# Reading a Helical Binding Site on 3-Dehydroquinate Dehydratase

One valine stands out at this site: it is the only greasy side chain larger than alanine on the helical part of the surface, and charged residues crowd around it. The target is 3-dehydroquinate dehydratase from Caulobacter sp., an enzyme of the shikimate pathway. The binder is a 71-residue minibinder built from three helices.

Target sequence: MVKPIHVLSGPNLNLLGTREPEIYGKDTLDDVRARCKARAAVRGLSVVFRQSNHEGALIDWVQEARTEACALVINPAGYGHTSIALLDALKTLNIPVIECHLSNPAAREDFRRHTYVSLAATGIVSGFGAASYELAIEAAAGLVGAN

Starting binder sequence: REESIFEQAIARFAEQFSKAKSKEGRIKILEKAAEQFKRMLEKEEFDDKEDIKVAKIFQKVLKEELKKLKQ

In silico complex, binder last:
Amino acid sequence: MVKPIHVLSGPNLNLLGTREPEIYGKDTLDDVRARCKARAAVRGLSVVFRQSNHEGALIDWVQEARTEACALVINPAGYGHTSIALLDALKTLNIPVIECHLSNPAAREDFRRHTYVSLAATGIVSGFGAASYELAIEAAAGLVGAN
Amino acid sequence: REESIFEQAIARFAEQFSKAKSKEGRIKILEKAAEQFKRMLEKEEFDDKEDIKVAKIFQKVLKEELKKLKQ
Repeated sequence: MVKPIHVLSGPNLNLLGTREPEIYGKDTLDDVRARCKARAAVRGLSVVFRQSNHEGALIDWVQEARTEACALVINPAGYGHTSIALLDALKTLNIPVIECHLSNPAAREDFRRHTYVSLAATGIVSGFGAASYELAIEAAAGLVGAN
Repeated sequence: REESIFEQAIARFAEQFSKAKSKEGRIKILEKAAEQFKRMLEKEEFDDKEDIKVAKIFQKVLKEELKKLKQ
């Protein structure tokens, strides 16, 4: 039995599709969830998809992934820039960690260029809207040797 | 939690597809899956409504994979 990919989304991503669609696109978070699950299924993998505005919930889910996931895809949103605690949790993982972003942080505010999560990430996919998640799924599947 | 009808169908597809190593074998399995999930969508054979959206996208992804393999 192959463990699922865990996909975690940080604060405010539950508003996707209504907030700044010119920056983040028109897909809702449920659309992203469905795209992730469909893409992973072709590679023979299932997906656990979660979002929270609460830092502690994200940390708890990272800890769960240590034993329950074959890889982690994480869009940390604002906590990627501020949370050493999330970084420390990610550093305990022995599975691939793909950091993703809907927009390109390098093309936005200066404080968005510096993210603690990247210090623990195996790789980063950013700037492709909802497709960033799908590309992250493909990267994770490749790293774990899936179909 | 109990797997949904869609999740069970995906698991069977994934197992068959992982065993197919030839181009022709992979095409055959993808064609079979595309027809199976098309029928599931037409007959509304889902016990979890959230799977319908996933199945529609999965059908599209299967068709794209077939196109790539048949080039």

The valine is target Val42. Near it, target Ala34, Ala38 and Ala41 form a low, nonpolar strip. Around them lie the basic residues Arg33, Arg35, Lys37, Arg39 and Arg43, with acidic Asp30 and Asp31 at one end. In the starting design, binder helices 1 and 3 cover this strip. Phe13, Val54, Ile57, Phe58 and Val61 supply nonpolar contact, while Glu50 pairs with target Arg33 and Lys53 with target Asp30 and Asp31.

All structures here are computed, and so is the direction of every binding change; no measurement has confirmed them. Each variant is compared with the baseline, the best design so far, which at first is the starting design.

## 1. V54A, I57A and F58L

Would V54A, I57A and F58L together help or hurt the interaction with the target?

Prediction: Hurt; the variant is plainly worse, and the baseline stays. All three positions are on binder helix 3. Val54 touches target Ala34, Lys37 and Ala38, Ile57 touches Ala34, Arg35 and Ala38, and Phe58 spans Ala38, Ala41 and Val42. Afterwards Ala54 and Ala57 each reach only Ala34, and Leu58 only Ala38. A new salt bridge from binder Glu7 to target Lys37 does not make up the difference. The likely cause is lost nonpolar contact, but the trio cannot show which mutation matters most.

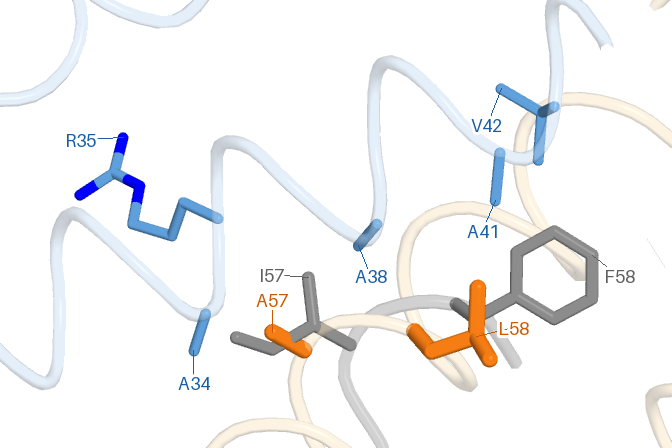
I57A and F58L near target Ala34, Arg35, Ala38, Ala41 and Val42, with old side chains in gray, new ones in orange and target residues in blue. Dashes in these pictures mark polar contacts in a single prediction; the text counts only contacts that most of the models share.

## 2. A14K and F58Y

Would you keep the A14K and F58Y variant or drop it?

Prediction: Either way; binding doesn't shift, so the baseline stays. On helix 1, Ala14 rests on target Gly44, and its lysine replacement hydrogen-bonds to target Ser46 instead. On helix 3, Tyr58 keeps Ala38 but loses the contacts Phe58 makes with target Ala41 and Val42. The binder also shifts in its predicted pose, and Lys53 loses its salt bridge to target Asp30. Gains and losses may cancel here. Tyrosine does keep an aromatic ring at position 58, but the pair does not isolate its effect.

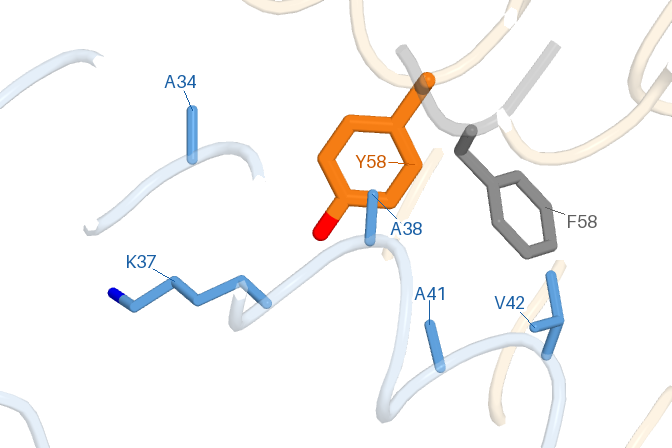
F58Y beside target Ala34, Lys37, Ala38, Ala41 and Val42.

## 3. V54Q

What's the binding outcome of V54Q?

Prediction: An improvement, and a plain one; V54Q joins the baseline. Val54 on helix 3 lies against target Ala34, Lys37 and Ala38, whereas Gln54 only grazes Ala34. Elsewhere, binder Glu7 forms a salt bridge with target Arg33, and Phe13 and Ala14 both reach target Ala41. Lys53 gives up its salt bridge to target Asp30. Since this is a single mutation, the predicted gain belongs to it. A plausible reason is that an uncharged polar side chain is more at ease than valine among so many charged neighbors.

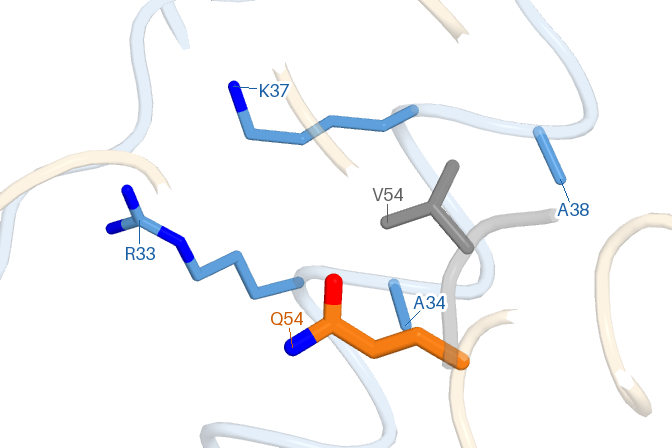
V54Q near target Arg33, Ala34, Lys37 and Ala38.

## 4. A11R and E50V

Would A11R and E50V help or hurt the interaction with the target?

Prediction: Help; binding is plainly better, and both mutations join the baseline. Ala11 on helix 1 has no steady contact with the target, while Arg11 is long enough to lie against target Ser46. On helix 3, Glu50 now sits close to target Asp30 and Asp31, which carry the same negative charge. Val50 makes no steady contact, but it removes that clash of charges. Relief from repulsion probably contributes, though the two mutations came together and their shares are unknown.

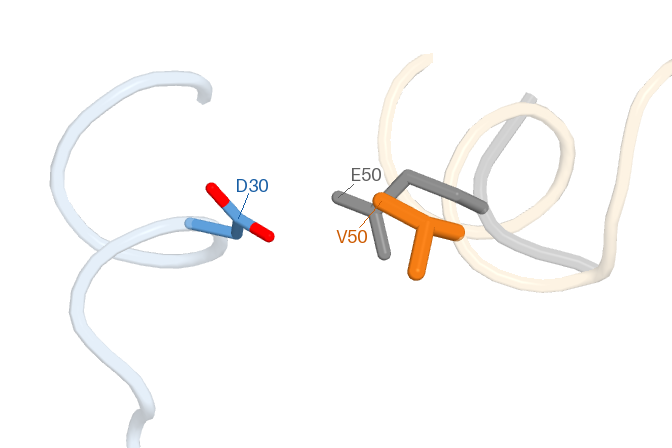
E50V beside target Asp30.

## 5. S18A and F58L

Would you keep the S18A and F58L variant or drop it?

Prediction: Drop it; binding suffers badly, and the baseline stays. On helix 1, Ala18 touches target Gly44 just as Ser18 does. On helix 3, Phe58 covers target Ala38 and Ala41, but Leu58 keeps only Ala38. Leucine is greasy too, yet it lacks the broad aromatic ring, which may be what this spot uses. The unchanged contact at position 18 points the same way without proving it, because S18A was not tried alone.

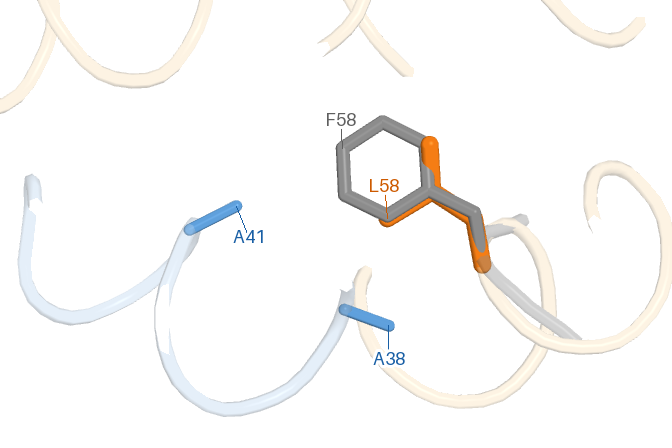
F58L with target Ala38 and Ala41.

## 6. I10A

What's the binding outcome of I10A?

Prediction: A large reduction; the baseline stays. Ile10 on helix 1 makes only light contact with target Lys37 and Ala41, and Ala10 keeps a light touch on Ala41 alone. Binder Arg26, on helix 2, also loses its contact with target Asn147. This mutation stands alone, so the predicted loss is its own. Alanine offers much less nonpolar surface than isoleucine, but such slight contacts do not fully explain so large a drop.

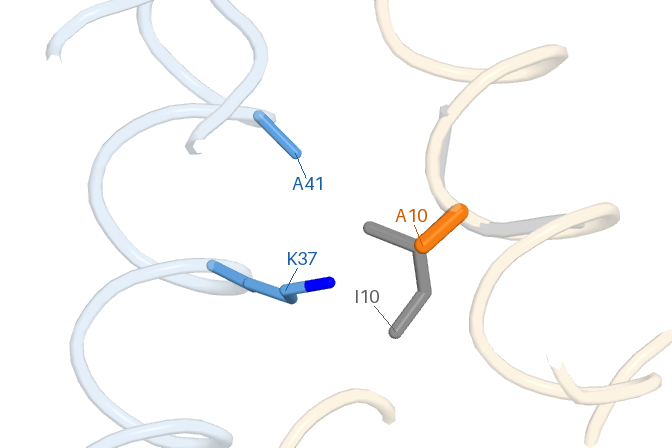
I10A near target Lys37 and Ala41.

## 7. Q54A and I57L

Would Q54A and I57L help or hurt the interaction with the target?

Prediction: Hurt; the variant is plainly worse, and the baseline stays. Both positions are on helix 3, and both keep their direct contacts: residue 54 with target Ala34, residue 57 with target Ala34 and Arg35. The changes appear elsewhere, as the pose shifts. Binder Glu7 loses its salt bridge to target Arg33 and its contact with Lys37, while Phe6, Ile10 and Arg11 pick up new neighbors. Losing that charge pairing may cost more than the new contacts return. Which mutation moves the binder is not resolved.

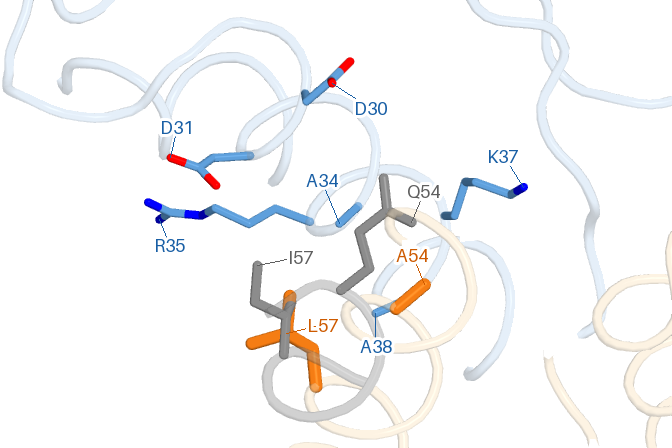
Q54A and I57L near target Asp30, Asp31, Ala34, Arg35, Lys37 and Ala38.

## 8. E3K, A14G and L62A

Would you keep the E3K, A14G and L62A variant or drop it?

Prediction: Drop it; binding suffers badly, and the baseline stays. In the baseline, Glu3, in the loop before helix 1, lies near target Lys37. Ala14 on helix 1 sits against target Ala41 and Gly44, and Leu62 on helix 3 lightly meets target Val42. The variant has no reliable predicted placement, so its new contacts cannot be described. E3K does put a positive charge where the baseline has a negative one facing a lysine, which is a likely handicap. The blame cannot be divided among the three.

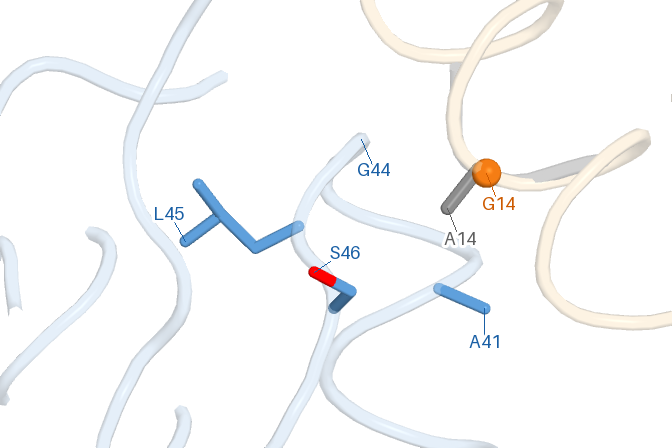
A14G, with the variant laid onto the earlier design's pose, near target Ala41, Gly44, Leu45 and Ser46.

## 9. E7A, F13H and L30F

What's the binding outcome of E7A, F13H and L30F?

Prediction: A large reduction; the baseline stays. On helix 1, Glu7 pairs with target Arg33 and lies along Lys37, while Phe13 covers target Ala41 and Val42. Leu30 on helix 2 lightly touches Val42. Again no trustworthy pose emerges, so only the old contacts can be discussed. E7A removes a negative charge facing two basic residues, and F13H puts a more polar ring on a nonpolar patch. Either could plausibly hurt, but the group does not separate them.

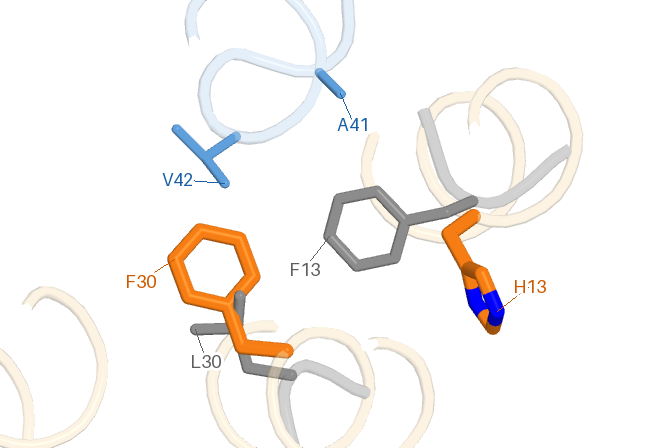
F13H and L30F, with the variant laid onto the earlier design's pose, near target Ala41 and Val42.

## 10. Q54L

Would Q54L help or hurt the interaction with the target?

Prediction: Hurt, and by a wide margin; the baseline stays. Leu54 on helix 3 still touches target Ala34, as Gln54 does. Binder Glu65 even gains a salt bridge to target Arg39, and the backbone of Phe17 gains a hydrogen bond to target Asn147. Against that, Ile57 loses its contact with Ala34. The contacts alone do not account for so large a drop. As a single mutation, though, it fits the view that position 54 prefers a polar side chain to a greasy one.

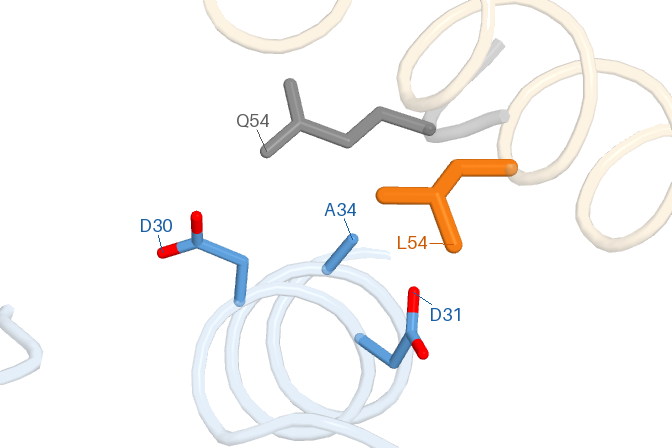
Q54L near target Asp30, Asp31 and Ala34.

## 11. E15K, V50G and L62M

Would you keep the E15K, V50G and L62M variant or drop it?

Prediction: Drop it; binding suffers badly, and the baseline stays. Glu15 on helix 1 brushes target Met1, a contact Lys15 does not keep. On helix 3, residue 50 has no steady contact before or after, and Met62 touches target Val42 as lightly as Leu62 does. Binder Glu7 also loses its contact with target Lys37. These small changes do not explain the size of the loss. One possibility is that glycine, which is flexible, loosens helix 3.

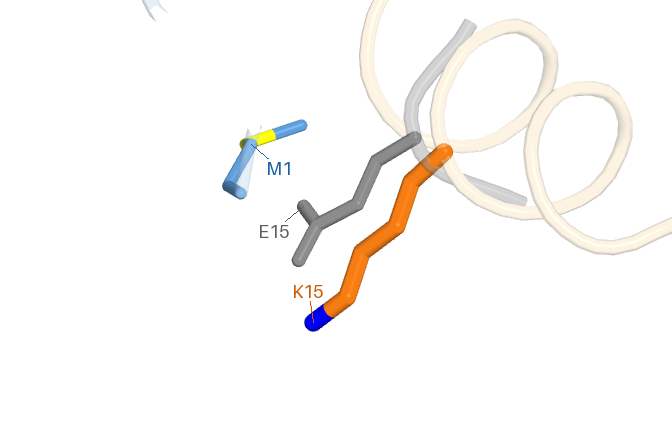
E15K beside target Met1.

## 12. E3M and Q54A

What's the binding outcome of E3M and Q54A?

Prediction: A large reduction; the baseline stays. Glu3 lightly touches target Lys37 from its loop, and Met3 makes no steady contact. Ala54 on helix 3 still meets target Ala34. The pose shifts, and binder Glu7 loses both its salt bridge to target Arg33 and its contact with Lys37. Phe6, Ile10 and Phe17 gain contacts. With E3M removing one negative charge and Glu7 no longer paired, weaker attraction to the basic residues is a reasonable inference, though the two mutations remain entangled.

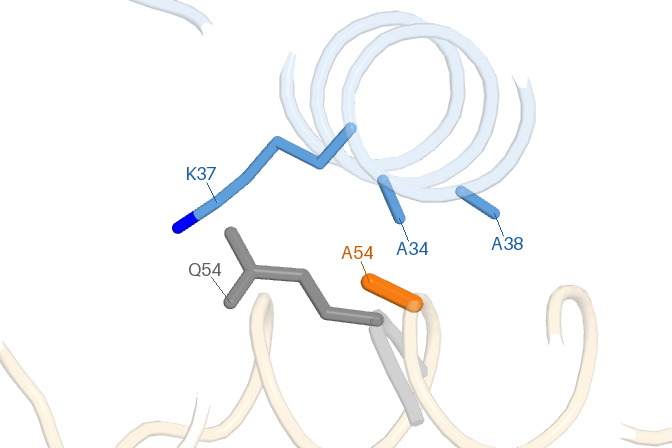
Q54A, with the old binder laid onto the new pose, near target Ala34, Lys37 and Ala38.

## 13. F17M, I29L and I57A

Would F17M, I29L and I57A help or hurt the interaction with the target?

Prediction: Hurt; binding is plainly worse, and the baseline stays. On helix 1, Met17 keeps Phe17's contact with target Val42, and its backbone gains a hydrogen bond to target Asn147. Residue 29 on helix 2 has no steady contact either way. On helix 3, Ile57 touches target Ala34 and Arg35, but Ala57 touches neither steadily. The shrunken side chain at 57 is the clearest loss, so it is a likely contributor, not a proven one.

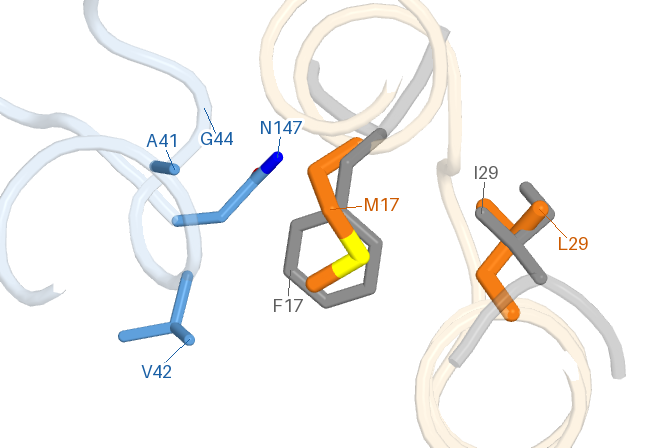
F17M and I29L near target Ala41, Val42, Gly44 and Asn147.

## 14. I57L and E64D

Would you keep the I57L and E64D variant or drop it?

Prediction: Drop it; binding is plainly worse, and the baseline stays. Both positions are on helix 3. Leu57 touches target Ala34 and Arg35, the same pair as Ile57. Glu64 has a salt bridge with target Arg39, which the shorter Asp64 loses. Binder Val61 also leaves Arg39, and Lys53 leaves target Asp31. The missing charge pair is a sensible partial explanation, but I57L may contribute as well.

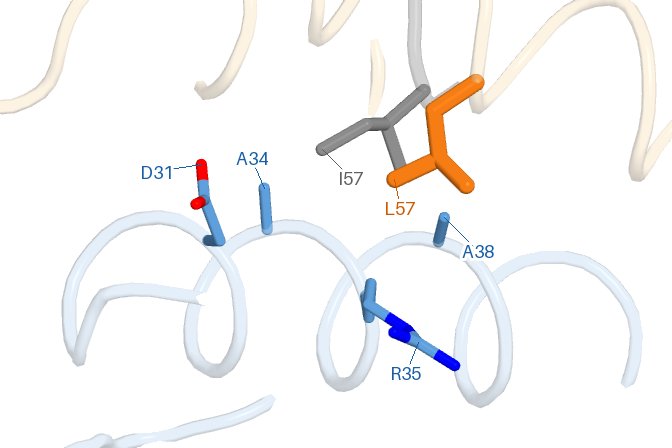
I57L near target Asp31, Ala34, Arg35 and Ala38.

## 15. F17L, E64D and E65Q

What's the binding outcome of F17L, E64D and E65Q?

Prediction: An improvement, and a plain one; all three mutations join the baseline. Leu17 on helix 1 keeps target Val42 and adds Gly44. On helix 3, Asp64 holds its salt bridge to target Arg39 this time. Gln65 still touches Val42 but gives up Glu65's salt bridge to target Arg43. Binder Leu30 and Leu62 both settle against Val42. Fuller nonpolar cover of that valine may outweigh the lost charge pair, though no single mutation can claim the gain.

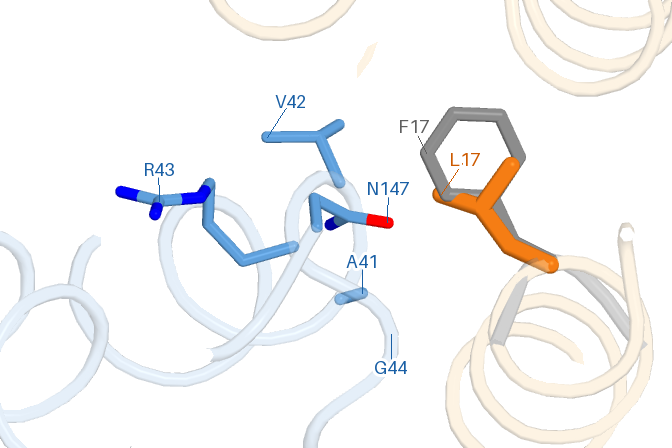
F17L near target Ala41, Val42, Arg43, Gly44 and Asn147.

## 16. A55V and I57L

Would A55V and I57L help or hurt the interaction with the target?

Prediction: Hurt, and severely; the baseline stays. Both positions are on helix 3. Ala55 has no steady contact with the target, while Ile57 touches target Ala34 and Arg35. The variant has no dependable predicted pose, so its contacts cannot explain the result. Leucine is as greasy as isoleucine but branches differently, so shape may matter at 57. The added bulk of Val55 is an equally open possibility.

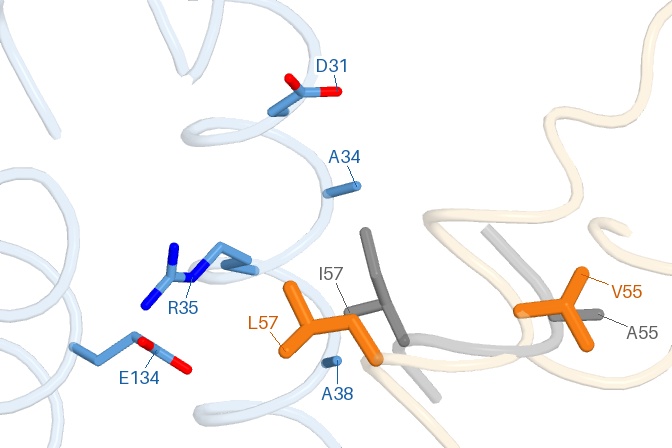
A55V and I57L, with the variant laid onto the earlier design's pose, near target Asp31, Ala34, Arg35, Ala38 and Glu134.

## The final design

The best design is the baseline set by F17L, E64D and E65Q, which also carries V54Q, A11R and E50V. It is predicted to bind far better than the starting design.

Final binder sequence: REESIFEQAIRRFAEQLSKAKSKEGRIKILEKAAEQFKRMLEKEEFDDKVDIKQAKIFQKVLKDQLKKLKQ

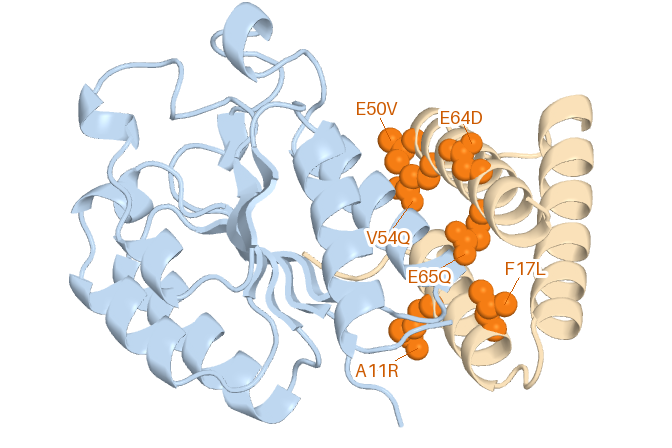
The whole final complex, with the target in pale blue, the binder in pale orange and the side chains that differ from the start as orange spheres.

## What this target wants from a binder

The predictions favor a nonpolar core over target Ala34, Ala38, Ala41 and Val42, edged by charges that match the target's own. On helix 3, position 58 appears to want an aromatic ring: both variants with leucine there fare worse, while the one with tyrosine holds level, though always alongside other mutations. Isoleucine is the safest choice at 57, since every variant with alanine or leucine there is predicted to lose, again never in isolation. Isoleucine at 10 has firmer support, because I10A alone is costly.

Position 54 teaches the clearest lesson. Glutamine beats both valine and leucine in single swaps, so more grease is not always better beside charged neighbors. On helix 1, Phe13 covers Ala41 and Val42, and leucine at 17 is compatible with the best design.

For charge, keep an acid at 7 facing target Arg33 and Lys37, and one at 64 facing Arg39. Aspartate at 64 appears in both a losing and a winning group, so its value seems to depend on whether the salt bridge holds. Lys53 suits target Asp31, while a negative charge at 50 risks repulsion from Asp30 and Asp31. Avoid trimming the nonpolar contacts, and treat Glu3 and Leu62 with care: every group that changes either one is predicted to do much worse, though none shows which mutation is to blame.